# Shaping a minibinder against a bacterial DM2 domain

A tryptophan, with its broad double ring, is the landmark of the binding site on our target, a bacterial DM2 domain-containing protein.

Target sequence: MAKATAKETPTKKAEAPAPKKAAKPAPKKAAQKTSGKTPDGKANSGIMAPLNVSADLAKIVGKEPLPRTQIIKKIWDYIKANDLQDKENRRMINADKDLKVVFDGKDQVSMFELAKVVNNHVKK

Starting binder, 67 residues: GISEEELDRLLRQFKAFMEIYREKVPGLGDSEDDREQFFILFILYNMENGVDLPDETKEALYDYITQ

The predicted pose of the binder on its target:
């Protein structure tokens, strides 16, 4: 049977104020861990620092500055949405026309090289 | 090449790196595609800090995270 029911009555009407339905516990406090020492010149803020992208890369990820995490995510989403990962060797990426410009004219690069290419197309 | 001790340390660094990213980038899970994204980000992070991982090191790490 379904698991139950925990006291459905409450959901139906304003049971009110018992908002302890848990939605509020918590955020994950992730914030306290890395922000404690980075604003000043540090290694950690490099991961979260927004970066400007080249015009070529902006066709893929947009013009707004983004952290490396978001830049890589958008590139990877683009690669998957356009089925650019090689089917026989998933480490290889087959460039379409827009990605080829970012790949310095190459039709195919490895995932190892993708990181270097992105590093060349971002700027603090 | 890479010693078992170095690979174990690298794997621990990679896992710590993934935890940090998971906290900061919601939506990244545990799929193989997600692990590949973490791998690329880890290499990029090391480059930014002046660490150019040897090719055999990158290959060994990639094999662990995709297999």
């Amino acid at each position: 049977m379904a698991k139950a029911t925990a006291k459905e009555t409450p959901t139906k009407k304003a049971e009110a104020p018992a908002p302890k339905k848990a939605a509020k516990p918590a955020p994950k406090k992730a914030a306290q861990k890395t922000s404690g020492k980075t604003p000043d010149g540090k290694a950690n803020s490099g991961i979260m620092a927004p970066l400007n992208v080249s015009a070529d890369l902006a066709k893929i990820v947009g013009k707004e500055p983004l952290p490396r995490t978001q830049i890589i995510k958008k590139i990877w989403d683009y690669i998957k949405a356009n089925d650019l990962q090689d089917k026989e060797n998933r480490r290889m990426i087959n460039a379409d026309k827009d990605l080829k410009v970012v790949f310095d004219g190459k039709d195919q690069v490895s995932m190892f090289e993708l990181a270097k290419v992105v590093n060349n197309h971002v700027k603090k | 090449g890479i010693s078992e001790e170095e690979l174990d340390r690298l794997l621990r660094q990679f896992k710590a790196f993934m935890e940090i990213y998971r906290e900061k980038v919601p939506g990244l899970g545990d799929s193989e595609d997600d692990r590949e994204q973490f791998f690329i980000l880890f290499i990029l992070y090391n480059m930014e800090n002046g660490v150019d991982l040897p090719d055999e090191t990158k290959e060994a790490l990639y094999d662990y995270i995709t297999q």

That tryptophan, W76, forms a nonpolar surface with target I72, M111, F112 and A115, alongside the positively charged R68, K80, R90 and R91. The binder lays helix 2 across this surface, while helix 3 meets target F112. Every structure and outcome here is computed, so all statements about binding are predictions rather than measurements.

Each mutant is compared with the parent, the best design so far. Swaps are always in the binder.

## E36S+Q37H+N49S

Q: What happens when helix 2 receives two serines and a histidine?

A: The mutant ranks lower, with no reliable placement on the target. In the parent, E36 and Q37 lie against target W76, and E36 also meets target M111 and Q85, while N49 has no steady partner. Poorer coverage of the tryptophan may be responsible.

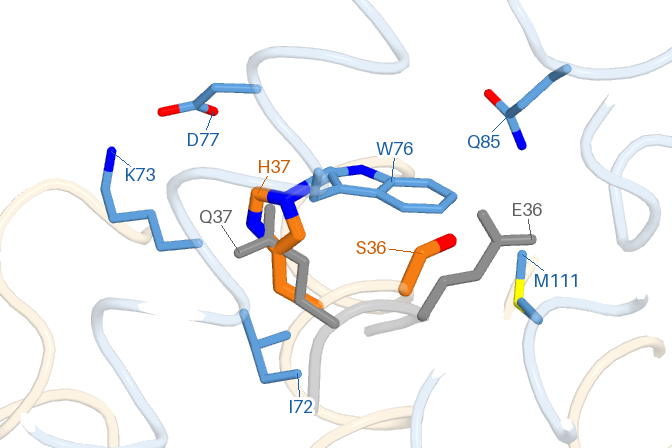
Q37H and E36S near target W76, Q85 and M111, with old side chains gray, new ones orange and target residues blue. In every panel, a dashed line is a polar contact in that particular model; the text goes by what most predictions agree on, which may be fewer bonds.

## V25T+D33R

Q: How does a loop threonine fare with a charge reversal in helix 2?

A: The pair is predicted to be harmful, and its position is uncertain. V25 only grazes the target, but D33 forms salt bridges with target K80 and R90, which would probably repel an arginine.

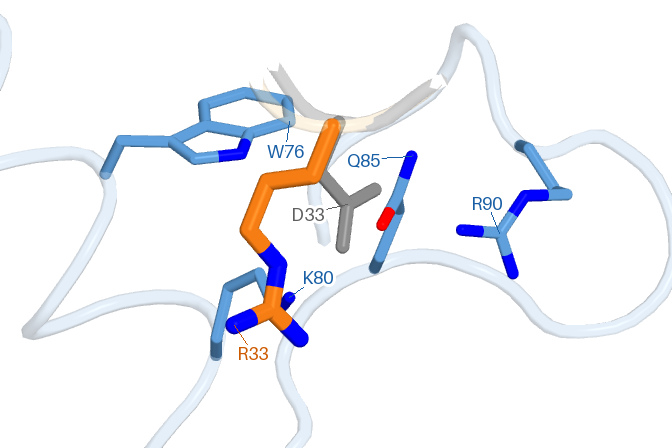
D33R, overlaid on the parent's pose, near target W76, K80 and R90.

## L44Y+M47R

Q: What do tyrosine and arginine do late in helix 2?

A: They come out behind in the prediction, with no dependable bound structure. The parent's L44 rests against target R68, I72 and N119, and its M47 against target A115, K116 and N119. Tyrosine may crowd the site, and arginine may repel K116.

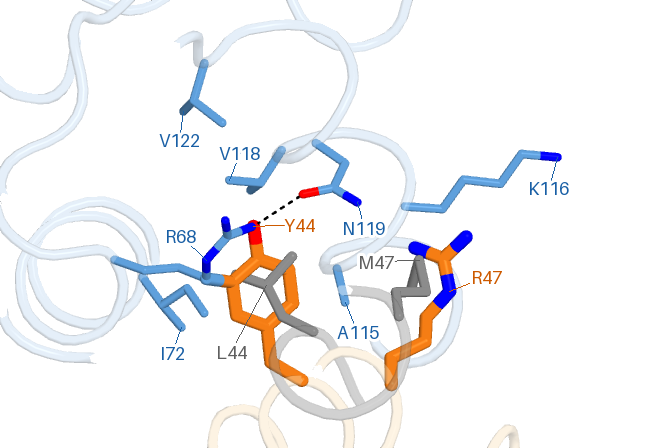
L44Y and M47R near target R68, I72, A115 and K116.

## L41V+I43L

Q: Does reshaping two aliphatic side chains in helix 2 matter?

A: The modelled interaction gets stronger, and this mutant becomes the parent. V41 keeps target T69 and I72, while L43 reaches target F112 as well as A115. Binder Y21 gains a hydrogen bond to the backbone of target I47, though E36 loses its bond to target Q85. A better nonpolar fit is plausible, but neither swap can take sole credit.

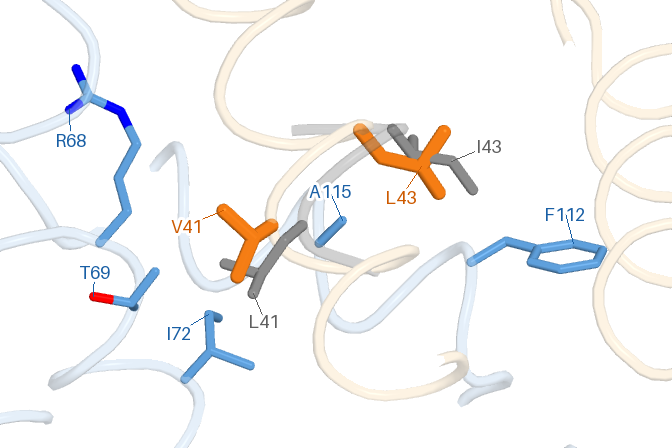
L41V and I43L near target T69, I72, F112 and A115.

## L43N+E48Q+E59G

Q: What follows from two amides in helix 2 and a glycine in helix 3?

A: The ranking is about level, so the parent stays. N43 and G59 give up most of their predecessors' contact, including a salt bridge to target R91. Q48 holds target R68 by a hydrogen bond instead of a salt bridge. The contacts do not explain why these losses cost so little.

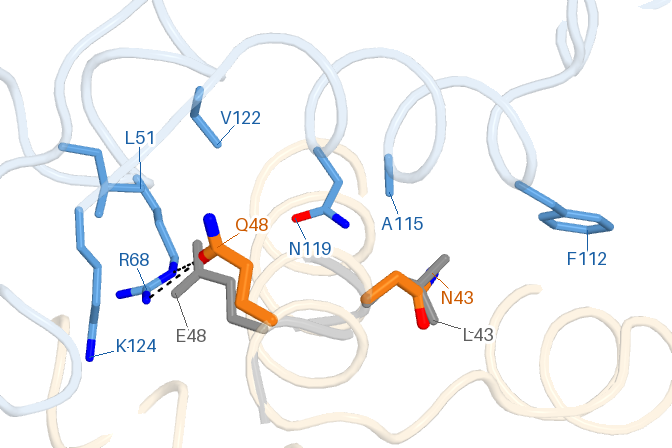
E48Q and L43N near target R68, F112, A115 and K124.

## Q37K+V41Q

Q: How do lysine and glutamine fare in the middle of helix 2?

A: This mutant ranks worse. K37 still meets target W76, and Q41 keeps target T69 and I72, even adding a hydrogen bond to the T69 backbone. However, binder E36 loses target M111, and L43 loses target A115. Burying a polar group, or adding positive charge near the target's lysines, may outweigh the new bond.

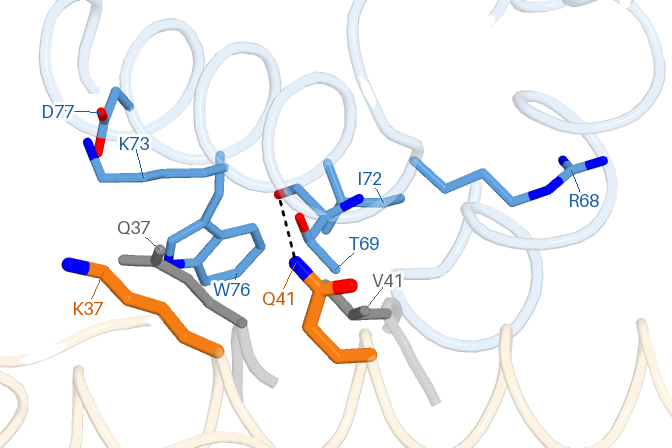
V41Q and Q37K near target T69, I72, K73 and W76.

## F39L+V41M+L43I

Q: What comes of three nonpolar swaps in helix 2?

A: They are predicted to be harmless, but are not kept. M41 and I43 retain their predecessors' partners, while L39 only brushes target F112. Binder I40 gains target L114, but Y21 loses its hydrogen bond, so gains and losses may cancel.

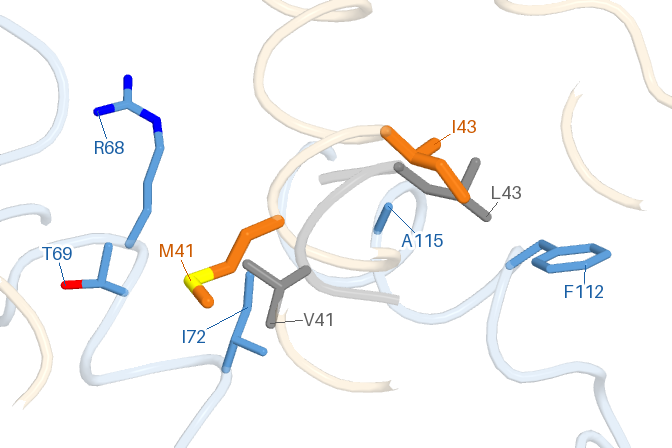
V41M and L43I near target T69, I72, F112 and A115.

## F17Y+D33F+E59V

Q: Suppose helix 1 gains a tyrosine and two acids in helices 2 and 3 turn nonpolar?

A: The mutant comes out far behind in the prediction and cannot be placed with confidence. F17 has no steady partner, but D33 and E59 pair with target K80 and R91. Since E59 was removed earlier at little cost, D33F is a likely contributor.

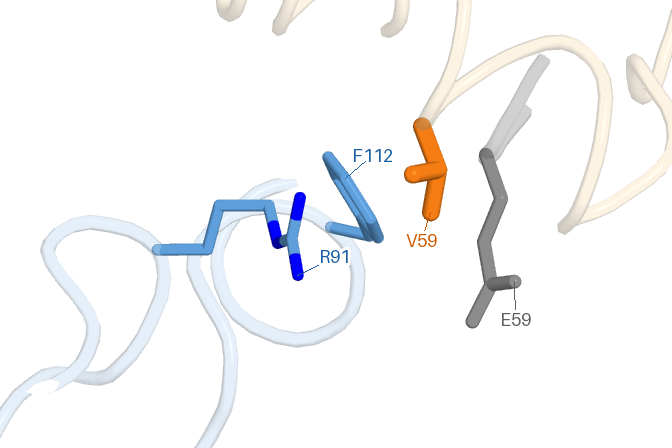
E59V near target R91 and F112.

## F38K+Y45F+K58L

Q: What if two helix 2 aromatics change along with a helix 3 lysine?

A: The modelled interaction gets much weaker, leaving no trustworthy pose. In the parent, Y45 touches target I47 and R68, and K58 touches target F112. F38 has no steady target contact and may support the binder's own core, which lysine could disrupt.

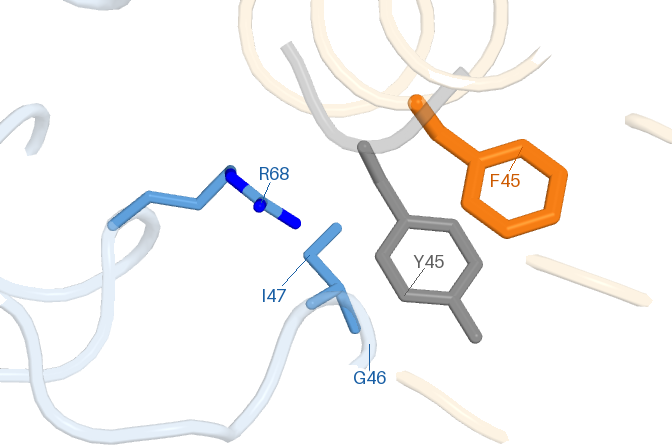
Y45F near target G46, I47 and R68.

## F39L+V41M

Q: How do these two helix 2 swaps behave with L43 left in place?

A: They rank about the same, and the parent stands. M41 keeps target T69 and I72, L39 loosens the contact with target F112, and binder Y21 again loses its hydrogen bond. Leucine and isoleucine at 43 look interchangeable in this setting.

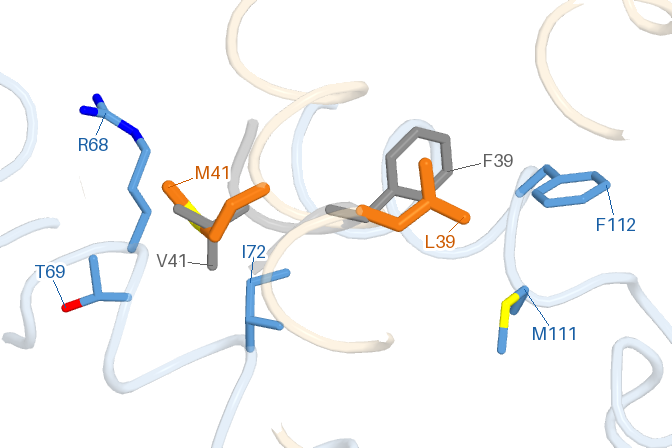
V41M and F39L near target T69, I72, M111 and F112.

## L10I+E36I

Q: What does an isoleucine in each of the first two helices do?

A: The pair is predicted to be helpful and is carried forward. Position 10 has no steady target contact before or after. I36 meets target W76 and M111 as glutamate did, and a nonpolar side chain probably suits them better, although this swap is not tested alone.

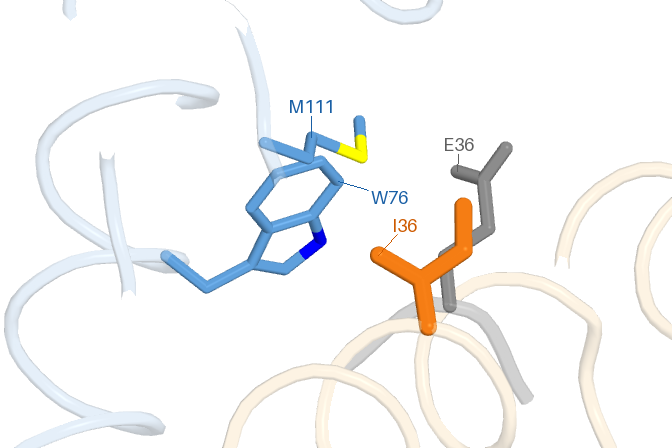
E36I near target W76 and M111.

## I40V+Y45R

Q: How does helix 2 respond to a smaller side chain at 40 and a positive charge at 45?

A: The prediction hardly moves, so the parent remains. V40 keeps target I72 and A115. R45 trades target I47 for G46 and sits near the like-charged target R68. Binder F17 and K24 pick up target I47, perhaps compensating.

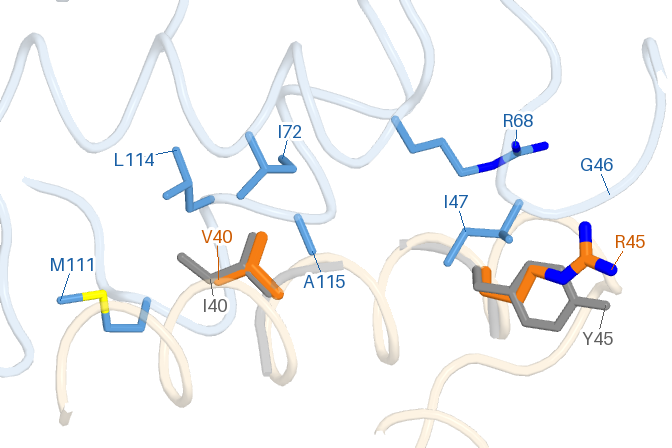
I40V and Y45R near target G46, I47, R68, I72 and A115.

## F39E+E59K

Q: What about an acid in helix 2 and a charge reversal in helix 3?

A: The mutant roughly ties with the parent and is set aside. Both positions largely let go of target F112, and K59 faces target R91 with a like charge in place of a salt bridge. These contacts appear dispensable.

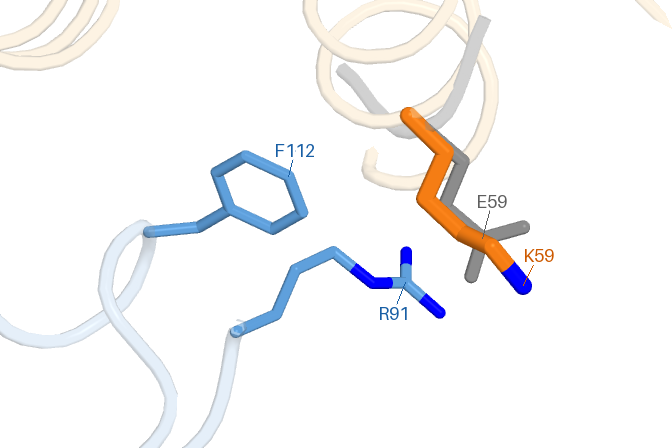
E59K near target R91 and F112.

## K58S+Y62K

Q: What happens when helix 3 takes a serine and a lysine?

A: The design ranks far lower, and no convincing complex emerges. The parent's K58 leans on target F112, while Y62 spans target R91, M111 and F112. Replacing that ring with a positive charge beside R91 is a plausible cause, though K58S may contribute.

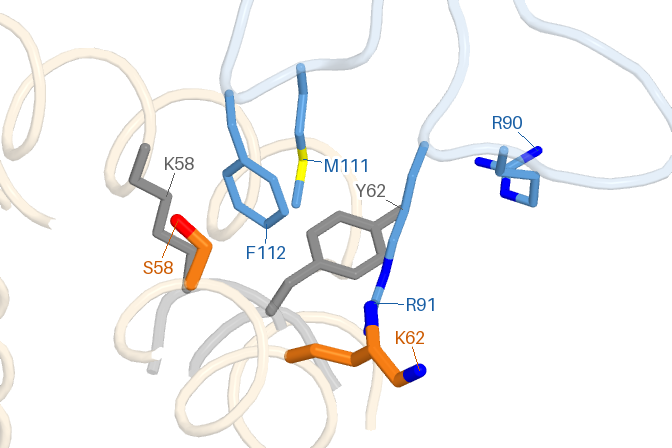
Y62K and K58S near target R90, R91, M111 and F112.

## F39L+V41M+L43I

Q: How does this helix 2 trio fare on a parent carrying L10I+E36I?

A: It comes out ahead in the prediction and becomes the parent. L39 now stays against target F112, M41 trades target R68 for I47 while keeping T69 and I72, and I43 retains target F112 and A115. Binder V25 gains target T69, and I40 gains target L114. The same swaps were neutral earlier, so their value seems to depend on the surrounding sequence.

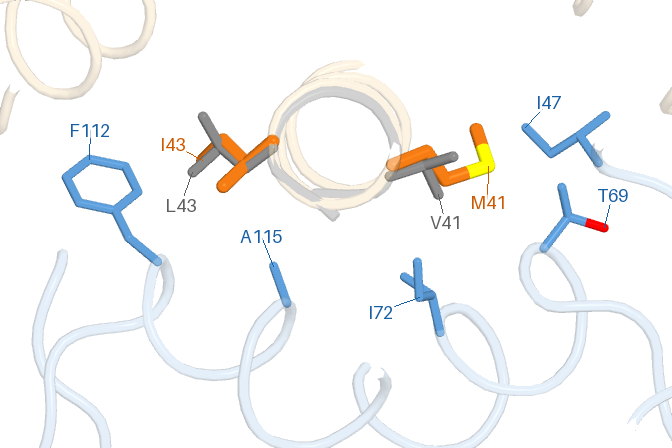
V41M and L43I near target I47, T69, I72 and F112, with the old binder overlaid on the new pose.

## D8R+F38W

Q: What do an arginine in helix 1 and a tryptophan in helix 2 bring?

A: The modelled interaction gets much stronger, and both swaps are kept. Neither position steadily touches the target before or after, yet the binder shifts. Its Y21, L28 and D33 gain contact with target M48, K73 and K80 respectively, while some other contacts lapse. The effect is probably indirect, perhaps through the binder's internal packing.

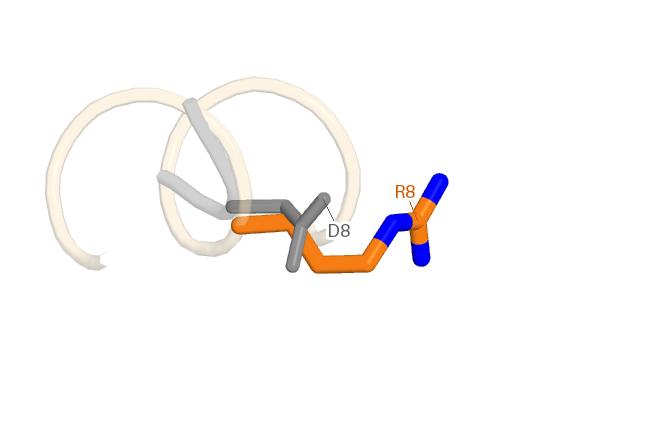
D8R, with the old binder overlaid on the new pose and no target residue near enough to draw.

## What this target wants

That last mutant is the best overall. It carries D8R+L10I+E36I+F38W+F39L+L41M, with position 43 back at isoleucine. It ranks far better than the start, and its interface is predicted with confidence.

Final binder: GISEEELRRILRQFKAFMEIYREKVPGLGDSEDDRIQWLIMFILYNMENGVDLPDETKEALYDYITQ

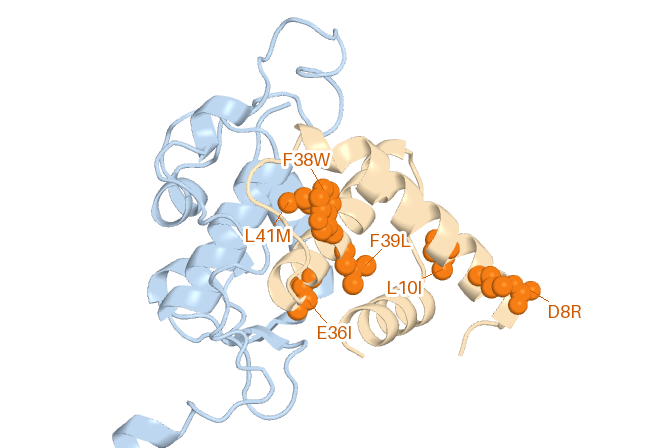
The final complex, with the target pale blue, the binder pale orange and side chains that differ from the start as orange spheres.

The predictions favor a nonpolar face on helix 2. Binder I36 and I40 cover target W76, M41 and L44 meet target I72, and I43 and M47 lie against target A115. On helix 3, they favor keeping K58 and the aromatic Y62 against target F112.

Around that face, acids complement the target's positive charges. Binder D33, paired with target K80, looks the most important, since both mutants that replace it fall behind. E48 and E59 also form salt bridges but tolerate change, as does position 39. Away from the interface, the predictions favor R8 together with an aromatic W38.

They disfavor combinations that remove the acid at 33, put serine at 36 or glutamine at 41, bring tyrosine to 44, or place positive charge at 37, 38, 47 or 62. Because every mutant combines swaps, these preferences are inferences, and a neutral set can be worth retesting once the parent changes.